Biochemist: Which surface of the target, a DUF1828 domain-containing protein from Dolosigranulum pigrum, does this antibody Fv cover?

The target sequence: MTDEIISIRKLENTSPHFTVYELLTDRLNHINDHIVIYKVVNNQGQSYLEDDGWTLNELKMYGIKISGSVSERIYELLADHHVYRGFEQDNLYTGICSEDEIGDEVTSLLDVISSIYKEFLE

The starting Fv: VH: QVQLVQSGAEVKKPGASVKVSCKASGYTFTSYKINWMRQAPGQGLEWMGWINPKSGKTTYADKFQGRVTFTLDTSISTAYMELSRLRSDDTAVYYCARSYRSAPFFDYWGQGTLVTVSS VL: DVVMTQSPLSLPVTLGQPASISCRSSQSLLFVDGNNYLHWYLQKPGQSPQLLIYLASRRDSGVPDRFSGSGSGTDFTLKISRVEAEDVGVYYCMQTFQEPLTFGQGTKLEIK

Backbone model:
């Protein structure tokens, strides 16, 4: 795990098919709160990371509509970091990766989350 | 402008080894794994494994375990595949291709290197 | 190992007509992130394979919109709405859900 992770908490009762870990990071958002992301691990040991929808829903809470040029810019940022947007939950997530790649994926996801906060909220 | 340029065709005898190079340009070499595939004449594609240029970690398909070695020279952004104890059924075009660590599809491929193994 | 089965293996098509290629996997390629780890490549005569579709349905940059991918789980389809002469070659599906990464046998598309 990367130096950017302050603490890890296993979440209980999420699914018989995967385990979710809450990752408290040392990266700060636009209001100086620590950014939280999640690692999801299946029974075969394959993982991905996601933000549980916090990033885009924060923009919406500040009155920013994710449409038109805003939506296009967000997809450009995501593509540059190989991060995807979930169509129903607006979560930002990486693709499947191995445990030895997780540290680099944490950095990539945090970089794009930080870029979105900087560009749209400051 | 992303390019993977492979070394030239080779002719080998059974029992020999071959080392194919794959020189990358136009992107950050350490951000992408290098995958190796082969394709026998008139046949389909077969994955041989990958190497991660950032960590040096390798994975080899079971069929090639013990005969194939992937190595790197990061100073010149080059990956190598060495296949030992060659047999006639190793005659194939060998390809390198890159994949992002969490997006394991191959968006850019080398041009291929024909290795012919004949007695 | 995940076995990938393509059909048909040979596909003669009249210019301007649609074409459809099926790919079936021996196990689900749908991961908990909602993605299907199935990709499509075209190998034109004398060339390296080139990416067409990734994650079942996403076109790579520069791929014409007459190419589309669909399907989920174990059954996937590549469609070409109007075949052009430049579409000739061998089409491969590939799974990257689990190692070893495996390809279908290929579908040779030809203009008849």
């Amino acid at each position: 795990m990367t130096d950017e992770i302050i603490s890890i908490r296993k979440l209980e009762n999420t699914s018989p098919h995967f385990t979710v870990y809450e990752l408290l990071t040392d990266r700060l958002n636009h209001i100086n709160d620590h950014i939280v992301i999640y690692k999801v691990v299946n029974n075969q040991g394959q993982s991905y990371l996601e933000d549980d929808g916090w990033t885009l829903n924060e923009l919406k809470m500040y009155g920013i509509k994710i449409s038109g040029s805003v939506s296009e810019r967000i997809y450009e940022l995501l593509a540059d970091h190989h991060v995807y947007r979930g169509f129903e939950q607006d979560n930002l997530y990486t693709g499947i990766c191995s445990e030895d790649e997780i540290g680099d994926e944490v950095t990539s996801l945090l970089d794009v989350i930080s870029s979105i906060y900087k560009e749209f909220l400051e | 402008q992303v390019q993977l340029v492979q070394s030239g065709a080779e002719v080998k005898k059974p029992g020999a080894s071959v080392k194919v190079s794959c020189k990358a340009s136009g992107y950050t070499f350490t951000s992408y794994k290098i995958n190796w595939m082969r394709q026998a004449p008139g046949q389909g594609l077969e994955w041989m494994g990958w190497i991660n240029p950032k960590s040096g970690k390798t994975t080899y398909a079971d069929k090639f375990q013990g005969r194939v070695t992937f190595t790197l020279d990061t100073s010149i952004s080059t990956a190598y595949m060495e296949l030992s104890r060659l047999r006639s059924d190793d005659t194939a075009v060998y390809y390198c291709a890159r994949s992002y660590r969490s997006a394991p599809f191959f968006d850019y491929w080398g041009q291929g290197t024909l290795v012919t193994v004949s007695s | 190992d995940v076995v990938m089965t393509q059909s048909p293996l040979s596909l003669p098509v009249t210019l301007g007509q649609p074409a459809s290629i099926s790919c079936r996997s021996s196990q689900s390629l749908l991961f908990v992130d909602g993605n299907n780890y199935l990709h499509w490549y075209l190998q034109k005569p004398g060339q390296s394979p080139q990416l067409l579709i990734y994650l079942a349905s996403r076109r790579d940059s520069g791929v014409p919109d007459r190419f589309s991918g669909s399907g989920s789980g174990t059954d996937f389809t590549l469609k070409i709405s109007r075949v052009e002469a430049e579409d000739v070659g061998v089409y491969y599906c590939m799974q990257t859900f689990q190692e070893p990464l495996t390809f279908g046998q290929g579908t040779k598309l030809e203009i008849k």

Structural biologist: VH covers an acidic patch, target D100, E101, D104 and E105, along with H82 and S108. VL covers a more aromatic surface around target Y48, Y84, Y93 and I96. All structures and binding effects here are model predictions, untested by any assay. Numbering is sequential along each chain.

Biochemist: What happens with VH K33R and VL V32I?

Structural biologist: Computed binding goes up, and this mutant becomes the baseline that subsequent mutations build on. VH R33 keeps the lysine's salt bridge to target E101. VL V32 lay against target F18 and Y48, whereas the larger isoleucine meets V40, V41, N42 and Y48. VH N52 also gains a hydrogen bond to target E101, and VH A103 reaches target Y84. Fuller packing plausibly helps, but neither mutation is tested alone.

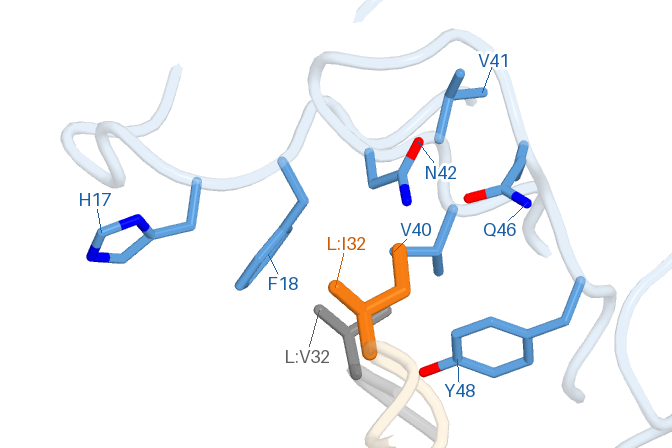
VL V32I, with the old side chain gray, the new one orange, and target residues including F18, V40, N42 and Y48 blue. Throughout, dashed lines are the polar contacts of just the one model drawn; a bond that most other predictions lack is treated as absent in the text.

Biochemist: What about VH Y100N?

Structural biologist: It is computed to be strongly unfavorable. The tyrosine rests against target H82 and hydrogen-bonds to S108; with asparagine, the model cannot place the antibody reliably. A short amide probably supplies neither the ring's surface nor its reach.

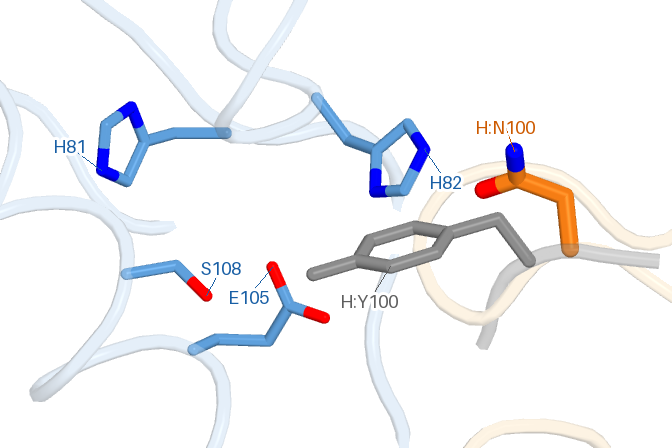
VH Y100N beside target H81, H82, E105 and S108.

Biochemist: And VH Y100I with VL F31Y?

Structural biologist: Computed binding goes down sharply, with no dependable bound structure. Isoleucine removes the ring beside target H82, while tyrosine adds a hydroxyl where VL F31 fits among target N42, Q46, S47, Y48 and I96. Losing VH Y100 might suffice, so the hydroxyl's effect remains unknown.

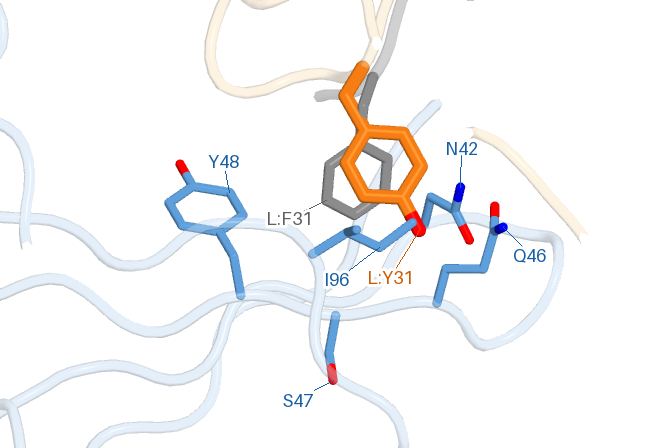
VL F31Y, laid onto the baseline pose, among target N42, Q46, S47, Y48 and I96.

Biochemist: How do VH P104T and VL I32F fare?

Structural biologist: The pair is computed to be very unfavorable, and its placement is uncertain. VH P104 has no lasting target contact, but proline may shape CDR-H3. Phenylalanine may also crowd the space VL I32 fills between target V40 and Y48. Either could be responsible.

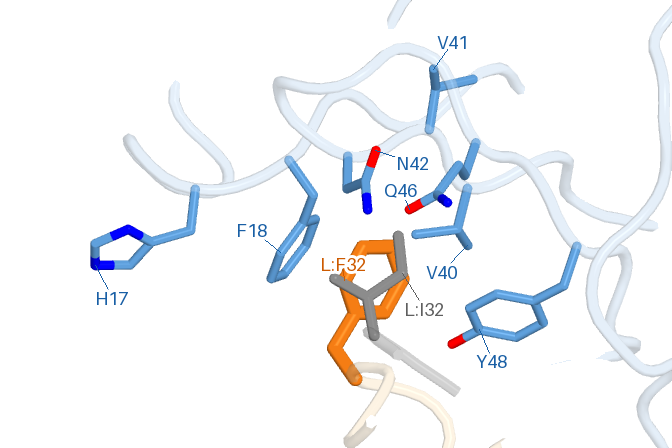
VL I32F near target F18, V40, V41, N42 and Y48.

Biochemist: What does VH N52L do?

Structural biologist: Computed binding is essentially unchanged, so the baseline keeps asparagine. Leucine gives up the hydrogen bond to target E101 and only grazes it, and VH A103 leaves target Y84. That bond seems dispensable, perhaps because VH R33 already pairs with the same carboxylate.

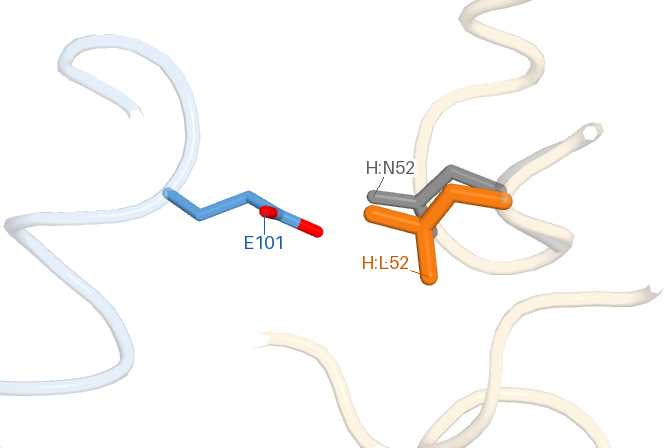
VH N52L next to target E101.

Biochemist: And VH K57N together with VL L55Y?

Structural biologist: Computed binding goes down. VH N57 still touches target D100, but a neutral hydrogen bond replaces the salt bridge. VL Y55 lies against target Y84, as leucine did. Packing is also lost between VH Y32 and target H82, VH A103 and target Y84, and VL F31 and target S47. The missing charge is a plausible cause, though it isn't isolated.

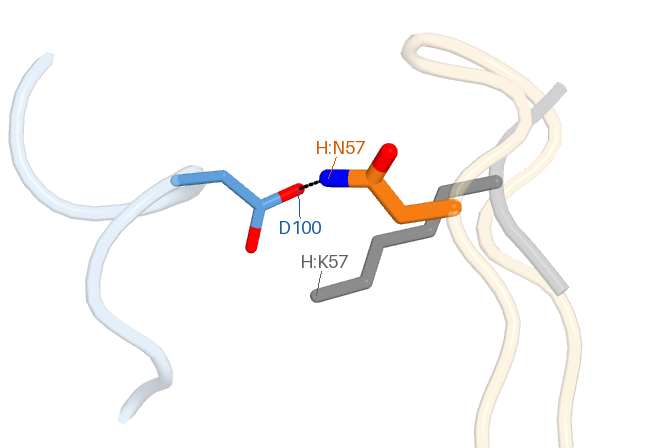
VH K57N next to target D100.

Biochemist: What about VL F31I alone?

Structural biologist: That is computed to be unfavorable. Isoleucine retains target Y48 and I96 but loses N42, Q46 and S47. Its neighbor VL I32 trades target V40 and V41 for F18, and a new hydrogen bond from VL Q98 to target Q44 doesn't compensate. The flat ring apparently spans this surface better than a branched chain.

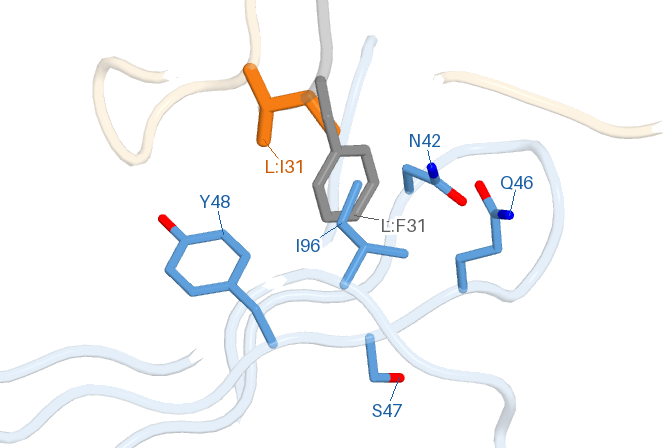
VL F31I among target N42, Q46, S47, Y48 and I96.

Biochemist: What comes of VH R33N with VL Y37M?

Structural biologist: Computed binding goes far down, and no trustworthy complex emerges. Asparagine cannot form the arginine's salt bridge to target E101. VL Y37 both touches target I96 and hydrogen-bonds to its backbone, and methionine lacks the hydroxyl for that bond. Both losses may contribute.

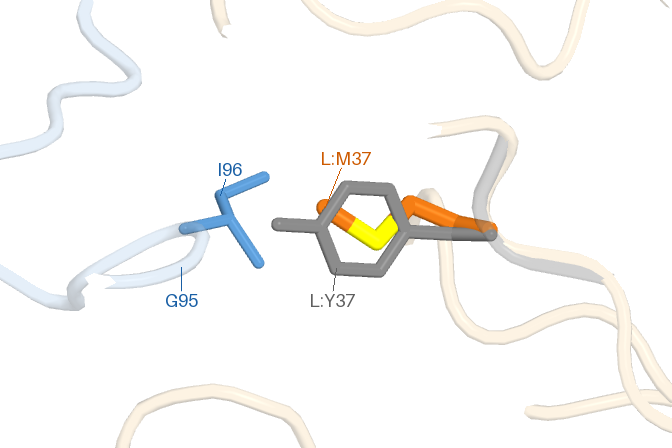
VL Y37M, laid onto the baseline pose, beside target G95 and I96.

Biochemist: And VH A103I with VL Y37L?

Structural biologist: This mutant is computed to be highly unfavorable, with its docking unresolved. Leucine cannot make the tyrosine's bond to the target I96 backbone either, and isoleucine may be too bulky where VH A103 meets target Y84. Both mutants lacking VL Y37 fare badly, but each carries another mutation.

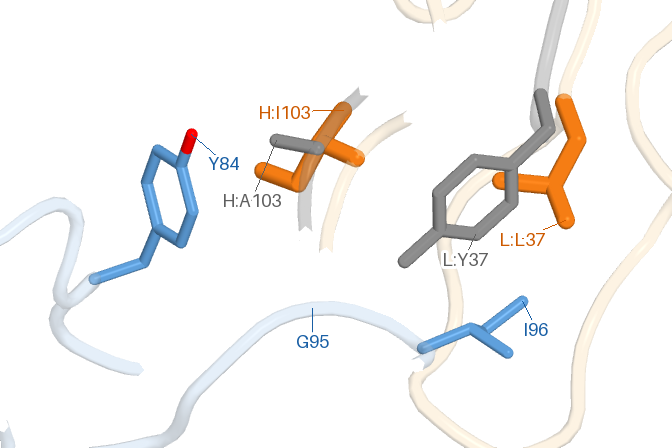
VH A103I and VL Y37L around target Y84, G95 and I96.

Biochemist: How does VL D33F compare?

Structural biologist: Computed binding holds about level, and aspartate stays. The ring keeps the contacts with target Y48 and Y93 and adds E50 and N91. However, VL F31 loses target Q46 and S47, and VH A103 loses target Y84. The gains and losses may simply cancel.

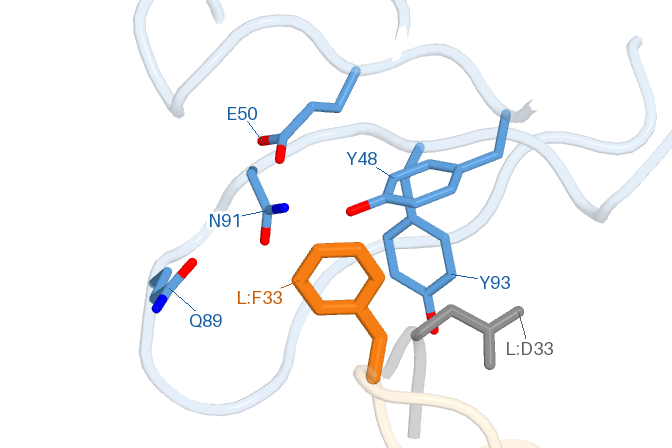
VL D33F, with the old binder laid onto the new pose, near target Y48, E50, N91 and Y93.

Biochemist: What about VH K54Q and VH S102G?

Structural biologist: Computed binding goes down steeply, and the model finds no convincing arrangement. Glutamine lacks the charge that pairs VH K54 with target D104. VH S102 sits against target G95 and E105, hydrogen-bonding to the latter; glycine removes that hydroxyl and may loosen the loop. Their shares can't be separated.

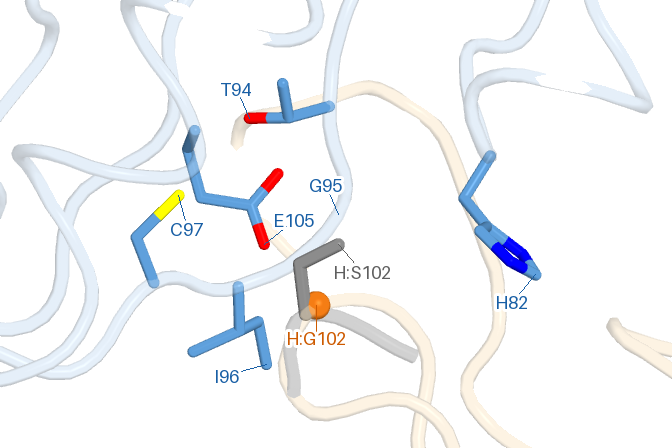
VH S102G near target T94, G95, I96, C97 and E105.

Biochemist: And VH F105V?

Structural biologist: It is computed to be favorable and joins the baseline. The phenylalanine only brushed target Y84, and valine makes no persistent target contact. Meanwhile, VH R101 gains target C97 and VH A103 loses target Y84. A smaller residue may let CDR-H3 settle differently, but the contacts offer no clear explanation.

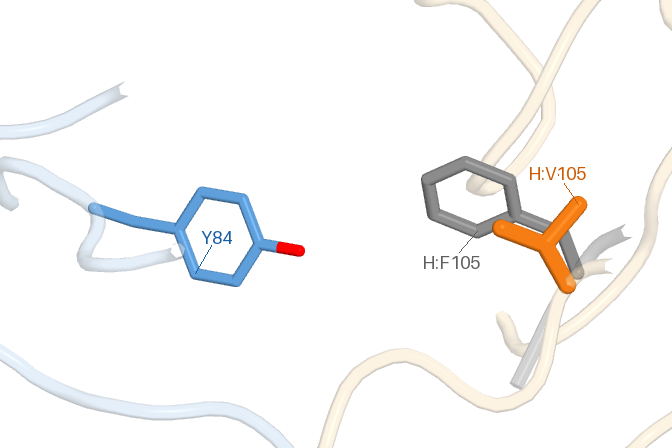
VH F105V near target Y84.

Biochemist: What happens with VH Y100A and VL I32V?

Structural biologist: Together they are computed to be strongly unfavorable, leaving the binding mode undefined. Alanine strips away the side chain that met target H82 and S108, and valine shortens the one against target V40, V41 and N42. The starting design accommodated that valine, so I suspect the tyrosine loss more.

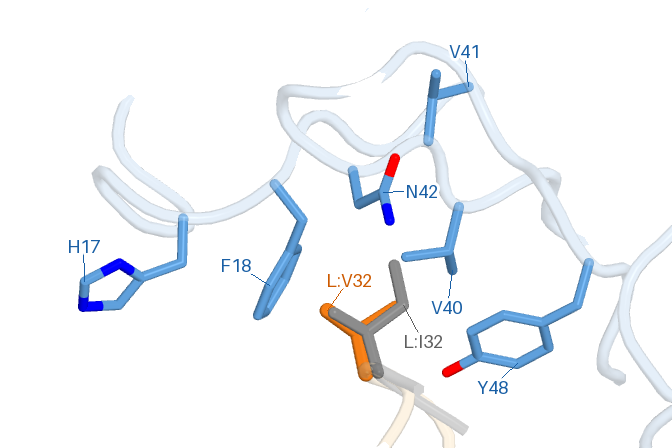
VL I32V near target F18, V40, V41, N42 and Y48.

Biochemist: And VL I32V paired with VL N35W?

Structural biologist: Computed binding goes down a long way. Valine retreats to target F18 and Y48. Tryptophan lies against target Y93 and hydrogen-bonds to it, where the baseline asparagine only skims Y84 and Y93. Yet VL R58 loses target Y84, and VH R101 loses target C97. The bulky ring may displace its neighbors, although these shifts don't fully explain so large a drop.

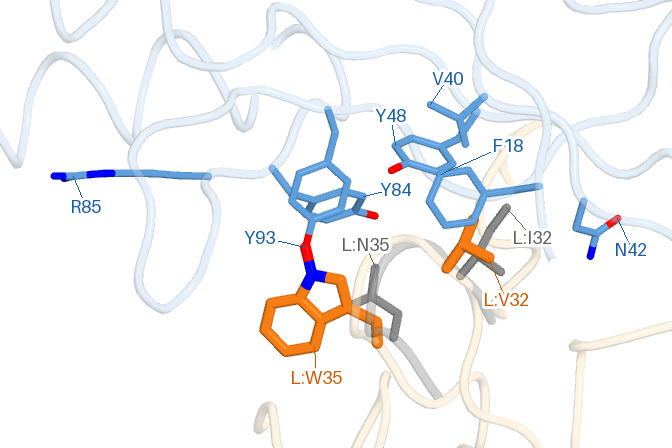
VL I32V and VL N35W with target F18, V40, N42, Y48, Y84 and Y93.

Biochemist: How about VH R101G with VL Y54L?

Structural biologist: That combination is computed to be very unfavorable. VH R101 forms a salt bridge with target E105, hydrogen-bonds to S108 and the D104 backbone, and lies along C97 and E101. Glycine keeps almost none of this, and the hydrogen bonds from VH N52 and VH Y100 disappear too. VL position 54, in the framework, hardly reaches target Y84 with either residue, so losing arginine is the likelier cause.

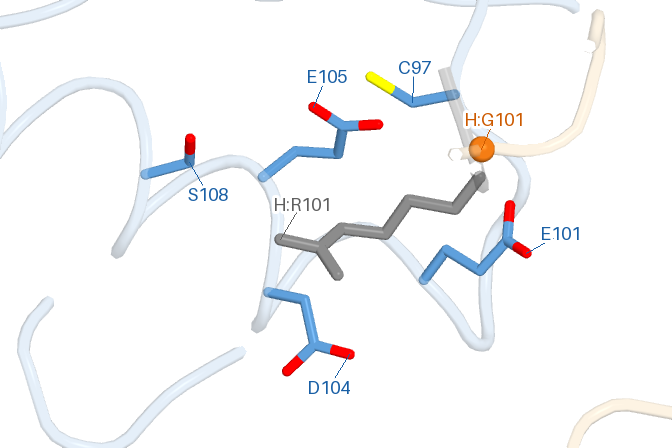
VH R101G among target C97, E101, D104, E105 and S108.

Biochemist: What do VH F106L and VL D60F do?

Structural biologist: Computed binding goes up, and both enter the baseline. Neither position holds a stable target contact before or after. VH S102 exchanges target G95 for T94, hydrogen-bonding to its backbone, and VH A103 regains target Y84. VH Y100 loses its bond to target S108, and VH R101 leaves target C97. This suggests an indirect adjustment of CDR-H3, which I can't assign to either mutation.

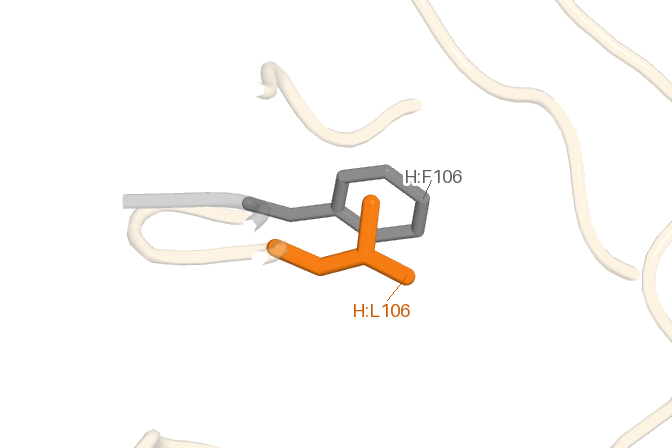
VH F106L, with no target residue close enough to be drawn.

Biochemist: Which design comes out best overall?

Structural biologist: The one carrying VH K33R, F105V and F106L with VL V32I and D60F. Its computed binding is far better than the start's, and its interface is confidently predicted.

Its sequence: VH: QVQLVQSGAEVKKPGASVKVSCKASGYTFTSYRINWMRQAPGQGLEWMGWINPKSGKTTYADKFQGRVTFTLDTSISTAYMELSRLRSDDTAVYYCARSYRSAPVLDYWGQGTLVTVSS VL: DVVMTQSPLSLPVTLGQPASISCRSSQSLLFIDGNNYLHWYLQKPGQSPQLLIYLASRRFSGVPDRFSGSGSGTDFTLKISRVEAEDVGVYYCMQTFQEPLTFGQGTKLEIK

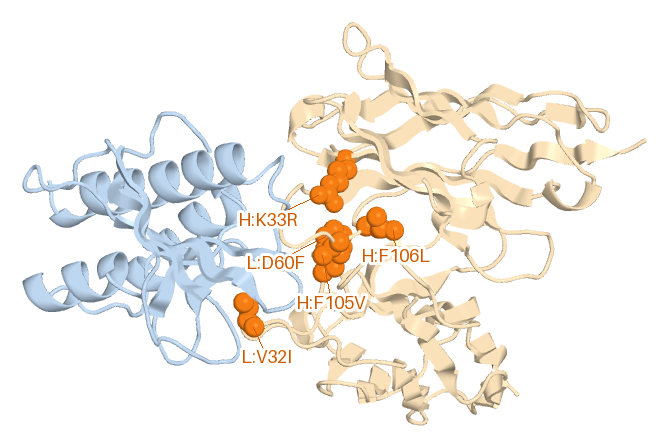
The whole final complex, with the target pale blue, the binder pale orange, and side chains that differ from the start as orange spheres.

Biochemist: So what does this target want from a binder?

Structural biologist: The predictions favor positive charges facing the acidic patch: VH R33, K54, K57 and R101 opposite target E101, D104, D100 and E105, respectively. They also favor hydroxyls at VH S102 and VL Y37, small VH A103, and medium-sized, hydrophobic VL I32. All of that rests on paired mutations.

Single mutations give firmer support to aromatic rings at VH Y100, against target H82, and VL F31, against the surface around target Y48, and to valine over phenylalanine at VH 105.

The predictions argue against shrinking those contact rings, neutralizing the charges or putting glycine at CDR-H3's contact positions. Extra bulk at VL 32, 33 or 35 brings no computed gain in these mutants, while positions just outside the interface, such as VH 105, can matter without steadily touching the target.